# Side-chain edits in a RecX minibinder

The surface this binder covered on the regulatory protein RecX was a largely helical patch of phenylalanines and small residues, bordered by arginines. The 63-residue minibinder started with helices 1 and 3 lying across it.

Target sequence: MARNLGIKEAKQRAGRFCAFRERSPNELLEKIQSWGLSEESAAKLVAELTKEGFVDEQRFANAYCNDKFEFNSWGKNKIKASIYSHKLSSTALQEALDRIDPEKYAERLFDLAKTKWERLSSEEKLKRKQKTVSYLANKGFEQDLIWAAIEKLEAESL

Starting binder: MSEDEDQELFMEAVEEIVKNKSSDEYINEVLEAFGRMVRANRMSFYADKPALLEIIRKLIESQ

Backbone model:
Amino acid sequence: MARNLGIKEAKQRAGRFCAFRERSPNELLEKIQSWGLSEESAAKLVAELTKEGFVDEQRFANAYCNDKFEFNSWGKNKIKASIYSHKLSSTALQEALDRIDPEKYAERLFDLAKTKWERLSSEEKLKRKQKTVSYLANKGFEQDLIWAAIEKLEAESL
Amino acid sequence: MSEDEDQELFMEAVEEIVKNKSSDEYINEVLEAFGRMVRANRMSFYADKPALLEIIRKLIESQ
């Protein structure tokens, strides 16, 4: 009979939810409402939990962007698309994306490009480029950076 | 195991820690073991350990 949680019990449960991993304020709001609280009561709990440090928009954005880049090898376009439902401020999102080390980002893109390029060594030249671009675009990397990586790979193939 | 299942197990463990007002040492051991399990399944659990311990302490205090 957890559907009729009092405010104190709902706040305790929300705190445990936040302890599992970083949460966006919007994710937390939706979760609390799923337990049967009104939007007004849920918003008040989110505000309280934010003040107490349980949830933080910037901390979530930073953790999410880092996780998707480091462990999923996503480019920024895919990270932006995936995180959209969390309704972050544009400032919080941009700051988190900017924390990704640009040298690590370029290196990761090049390594992915090189691995794919070498795997396609038997392909006709134009198709090899097209398939490599498509693969990297699907991982969310920016087109200008993708083409720069391919130019570098072509130069090294000589 | 799904993230939802891992999340539910974690929330149950923390609920028991809070009810028993477990020591910081025990809390840290549980978080270490759970963190290893979640990392093995993918990196959806990466809260800073000192911040996570502080969150659990706040839950104990708010009983």

All structures and outcomes here came from computation, with predicted interfaces ranked and nothing assayed. Each design was made from the best design so far. Residues belong to the binder unless marked as RecX or target.

## Design 1: V14D

Relative to the start, V14D gave a far poorer predicted binder. V14 in helix 1 had rested against RecX R16, and the variant could not be placed reliably. Aspartate can pair with arginine, but this spot probably needed nonpolar packing.

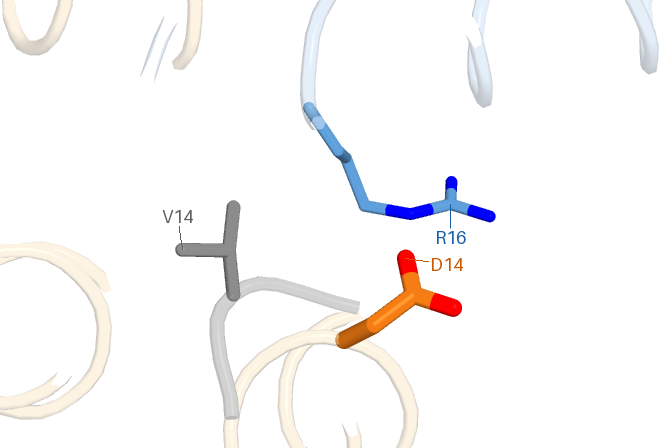
V14D laid onto the earlier pose beside RecX R16, with the old side chain gray, the new one orange and target residues blue. Only one of the repeated predictions is pictured each time, with dashes for its possible hydrogen bonds; the text follows the consensus of the predictions, so the two can differ.

## Design 2: M11A and R42L

Against the start, M11A with R42L was predicted to leave a much weaker binder. No dependable pose emerged. M11 had covered RecX R16 and F17, while loop residue R42 had no steady contact, so shortening the methionine was the likelier cause, though it was not isolated.

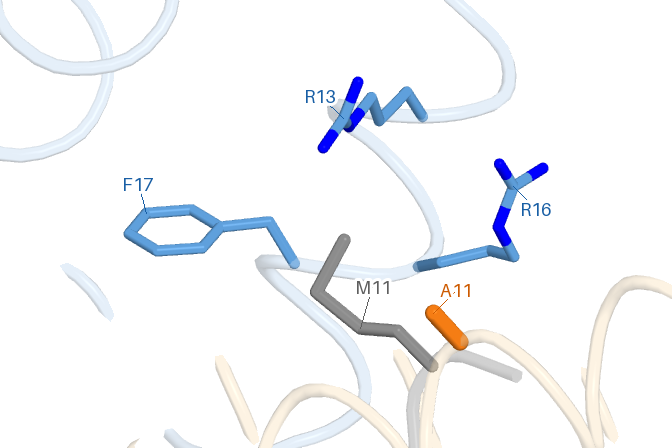
M11A laid onto the earlier pose, with RecX R13, R16 and F17.

## Design 3: Q7E and R42M

With Q7E and R42M, binding was expected to fall far below the start. Q7 in helix 1 had touched RecX F17 and F20 and hydrogen-bonded to target R23. The variant's placement was uncertain, and neither edit could be blamed alone.

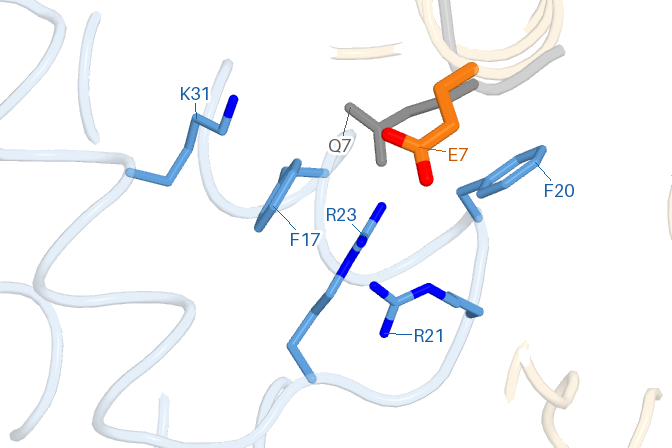
Q7E with RecX F17, F20 and R23.

## Design 4: Q7I

Here's what Q7I did: it sharply lowered predicted affinity. No convincing pose remained. Isoleucine is branched and nonpolar, so it probably fitted poorly where glutamine had reached past the phenylalanines to hydrogen-bond with RecX R23.

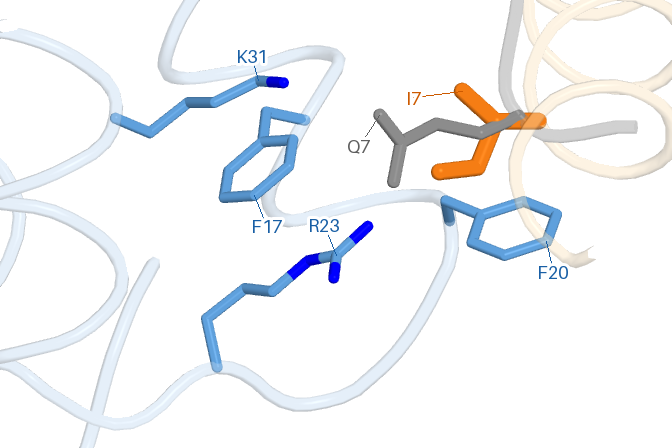
Q7I beside RecX F17, F20 and R23.

## Design 5: D6I and I55K

Relative to the start, D6I with I55K made a better predicted binder, and both edits were carried forward. I6 kept the contact with RecX F20, plausibly suiting the ring better than aspartate. In helix 3, K55 retained isoleucine's packing against target A19 and F54, adding a salt bridge to target E22 and hydrogen bonds to the target backbone at C18 and F54, despite a nearby like charge on RecX R59. The pose also shifted, and neither edit could take sole credit.

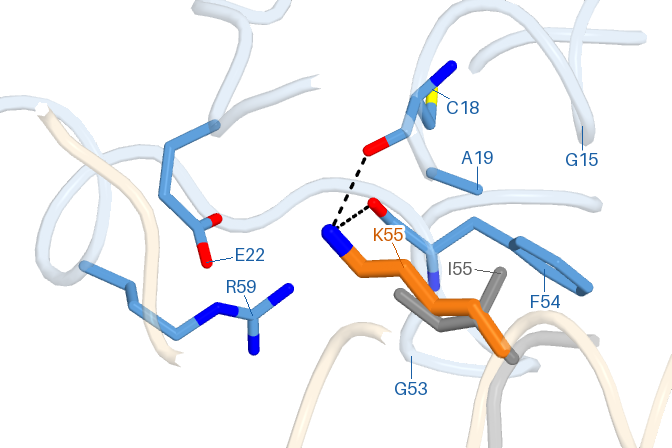
I55K among RecX C18, A19, E22, F54 and R59.

## Design 6: E3W and M11E

Against the best design so far, E3W with M11E was predicted to leave a poorer binder. Position 3, early in helix 1, traded its salt bridge with RecX R21 for packing against target F20 and R21. M11 had spanned target R13, R16 and F17, whereas glutamate touched only the middle one. Either loss could have mattered.

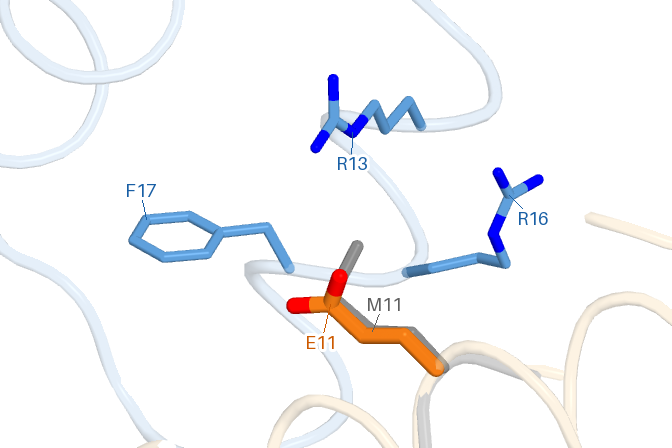
M11E with RecX R13, R16 and F17.

## Design 7: Q7E

With Q7E alone, binding was expected to stay about level with design 5, which was retained. The hydrogen bond to RecX R23 became a salt bridge, perhaps offsetting lost packing against target F17.

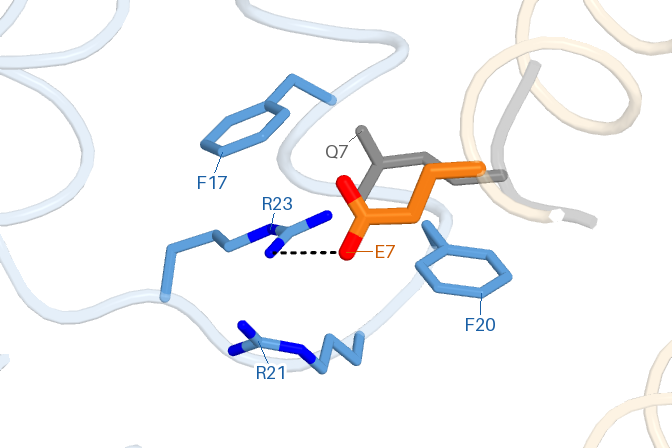
Q7E near RecX F17, F20, R21 and R23.

## Design 8: L52S

Here's what L52S did: it greatly raised predicted affinity, and it was carried forward. L52 in helix 3 had leaned on RecX A19 and R21; serine instead hydrogen-bonded to the target backbone at A19. The smaller residue may have let the surfaces settle together, consistent with a new salt bridge from E15 to target R16 and new packing of F45 against target R21.

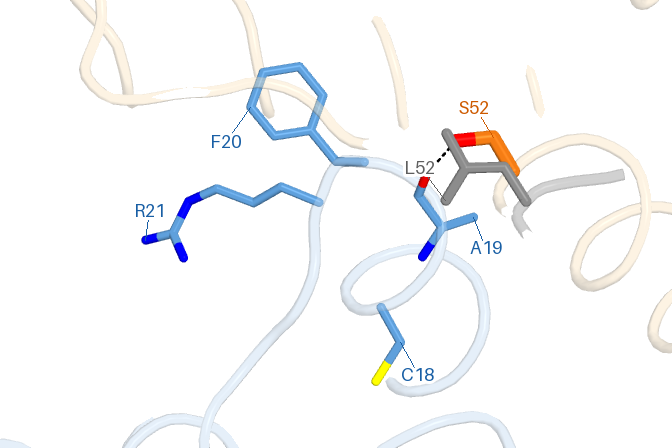
L52S with RecX C18, A19, F20 and R21.

## Design 9: F10Y and S44A

Relative to design 8, now the best design so far, F10Y with S44A made a far poorer predicted binder. In helix 1, tyrosine kept phenylalanine's contacts with RecX A19 and F20 and added a hydrogen bond to the former's backbone. In the loop, alanine lost serine's hydrogen bond to target K68. The E15 salt bridge also disappeared, and either edit could have been responsible.

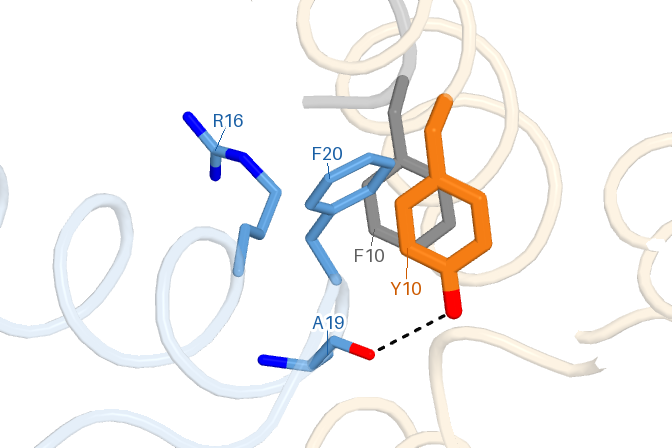
F10Y with RecX R16, A19 and F20.

## Design 10: I56Y

Against design 8, I56Y was predicted to leave a much weaker binder. I56 in helix 3 had only grazed RecX A19. Tyrosine packed against it, but the binder moved and F10 lost its own contact there, suggesting that the ring crowded the interface.

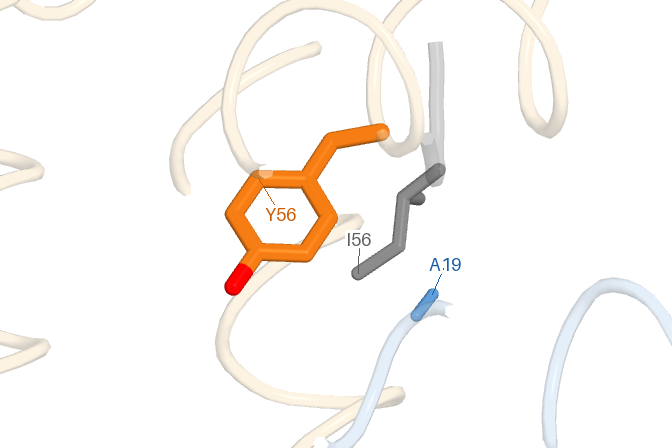
I56Y beside RecX A19.

## Design 11: I6T and E8A

With I6T and E8A, binding was expected to drop steeply from design 8. Threonine lost isoleucine's contact with RecX F20, and the pose changed. Position 8, also in helix 1, had no steady contact before or after, which pointed toward I6T without proving it.

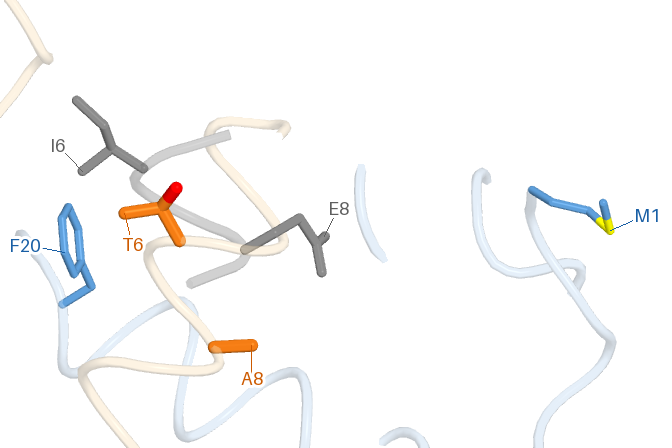
I6T and E8A with RecX M1 and F20.

## Design 12: D4E

Here's what D4E did: it left predicted affinity about unchanged, and it was not kept. Neither acid at this helix 1 position touched RecX steadily. Loop contacts at F45 and Y46 rearranged without an obvious link to the edit.

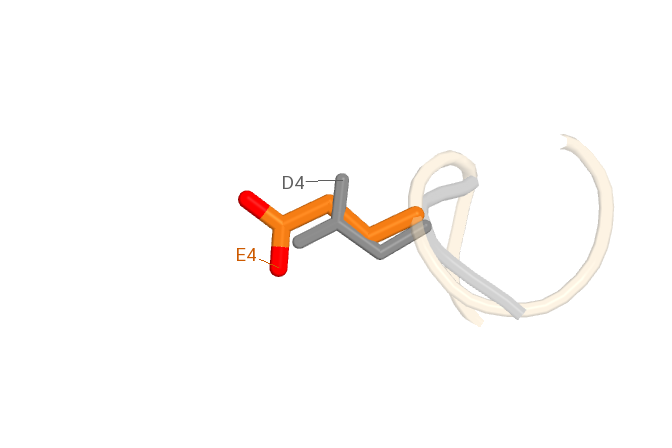
D4E, with no target residue close enough to draw.

## Design 13: E8F and L59Q

Relative to design 8, E8F with L59Q gave a far poorer predicted binder. It had no reliable pose. E8 had lacked a steady partner, while L59 in helix 3 had sat against RecX G15, R16 and F54. Burying a polar amide there was plausibly costly, although E8F may have contributed.

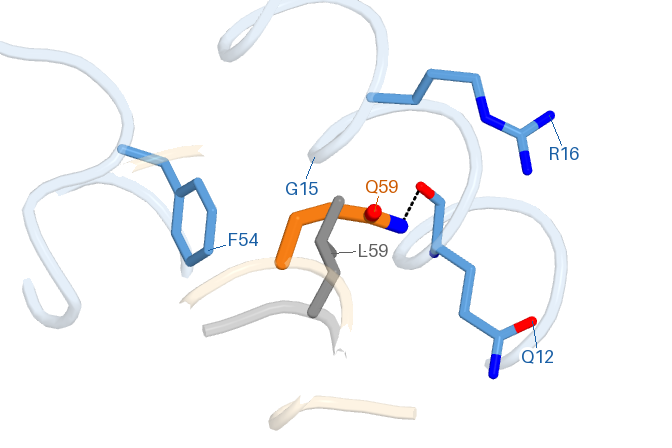
L59Q with RecX Q12, G15, R16 and F54.

## Design 14: Q7E

Against design 8, Q7E was predicted to leave a roughly equivalent binder, and it was not adopted. Glutamate kept glutamine's packing against RecX F17 and F20 and formed salt bridges with target R23 and K31. Those pairs may only have repaid the cost of stripping water from the charges.

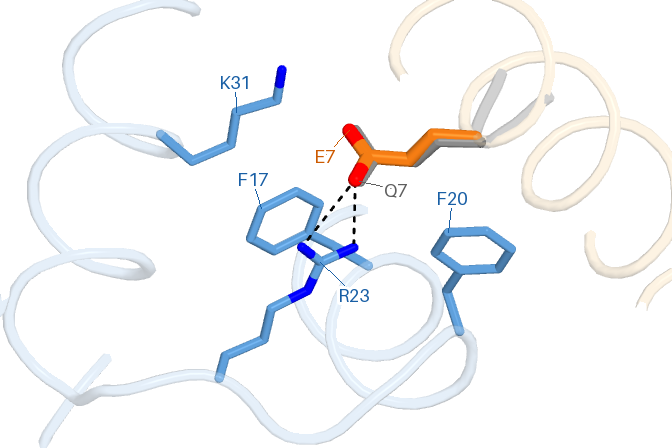
Q7E with RecX F17, F20, R23 and K31.

## Design 15: F45H

With F45H, binding was expected to fall far below the best design so far. Loop residue F45 had contacted RecX R21, Y64 and D67. Histidine kept only the tyrosine contact among these and hydrogen-bonded to target K68, while the binder shifted and lost some helix 1 packing. The larger, nonpolar ring probably helped hold the pose.

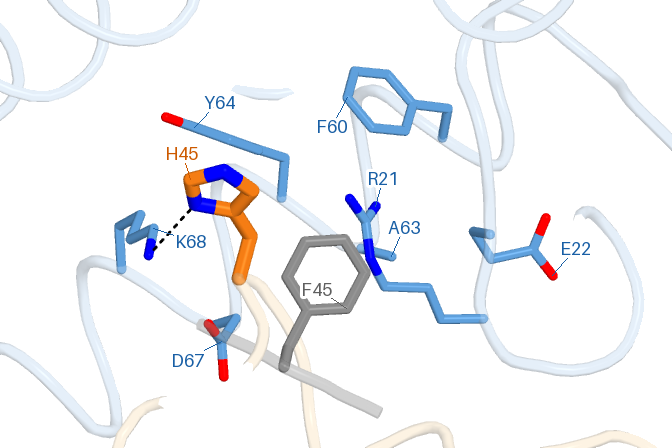
F45H among RecX R21, Y64, D67 and K68.

## Design 16: E3Q and F45L

Here's what E3Q with F45L did: it sharply lowered predicted affinity. Glutamine lost the salt bridge to RecX R21, and leucine left phenylalanine's partners for target F20 as the binder moved. The two effects could not be separated.

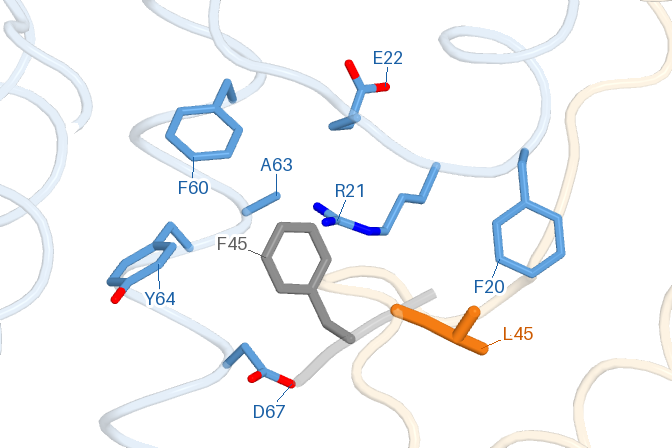
F45L with RecX F20, R21, Y64 and D67.

## Design 17: F10V and K58V

Relative to design 8, F10V with K58V made a much poorer predicted binder. It could not be placed with confidence. F10 had covered RecX A19 and F20, while K58 in helix 3 had touched target F54 and hydrogen-bonded to the target backbone at E52. Valine was probably too short for one or both roles.

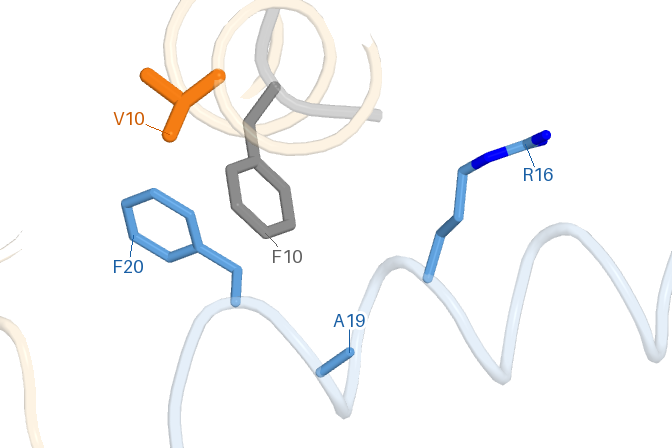
F10V beside RecX R16, A19 and F20.

## Design 18: Q7S

Against the best design so far, Q7S was predicted to leave a far weaker binder. Serine still touched RecX F20 but lost target F17 and R23, and the pose shifted. Polarity without reach was apparently insufficient.

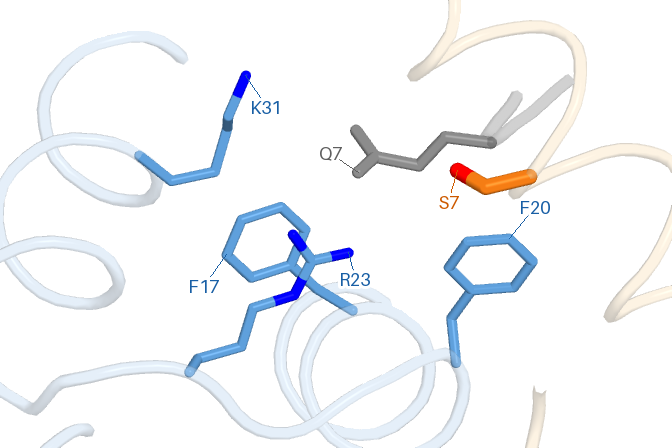
Q7S with RecX F17, F20 and R23.

## The overall best design

Design 8, carrying D6I, I55K and L52S, ranked best, with a confidently modelled interface and far better predicted binding than the start.

Final binder: MSEDEIQELFMEAVEEIVKNKSSDEYINEVLEAFGRMVRANRMSFYADKPASLEKIRKLIESQ

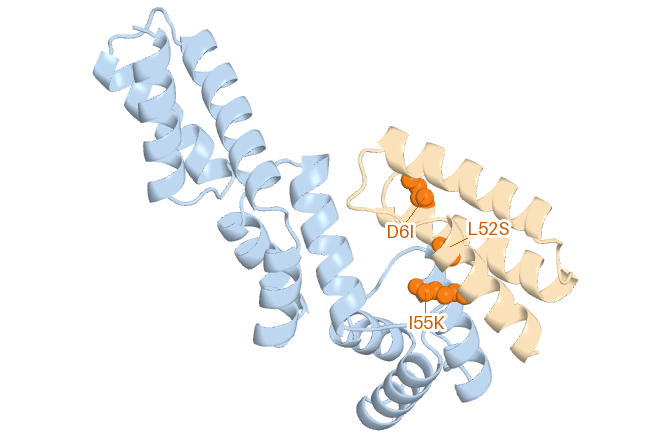
The final complex, with RecX pale blue, the binder pale orange and side chains that differ from the start as orange spheres.

## What RecX wants from a binder

On helix 1, the predictions favored nonpolar side chains at I6, F10, M11 and V14, covering RecX R16, F17, A19 and F20. Of these, only V14 was edited alone. Position 7 favored a long polar residue, glutamine or glutamate, able to reach target R23.

On helix 3, they favored a small hydrogen-bonding residue at 52. Paired edits also supported lysine at 55 near target E22, and K58 and nonpolar L59 against target F54. In the loop, phenylalanine was preferred at 45, against target R21, Y64 and D67.

The predictions argued against acids at 11 or 14, short or nonpolar residues at 7, and a bulky ring at 56. An added hydrogen bond or salt bridge did not guarantee better predicted binding, especially when the existing packing was disturbed.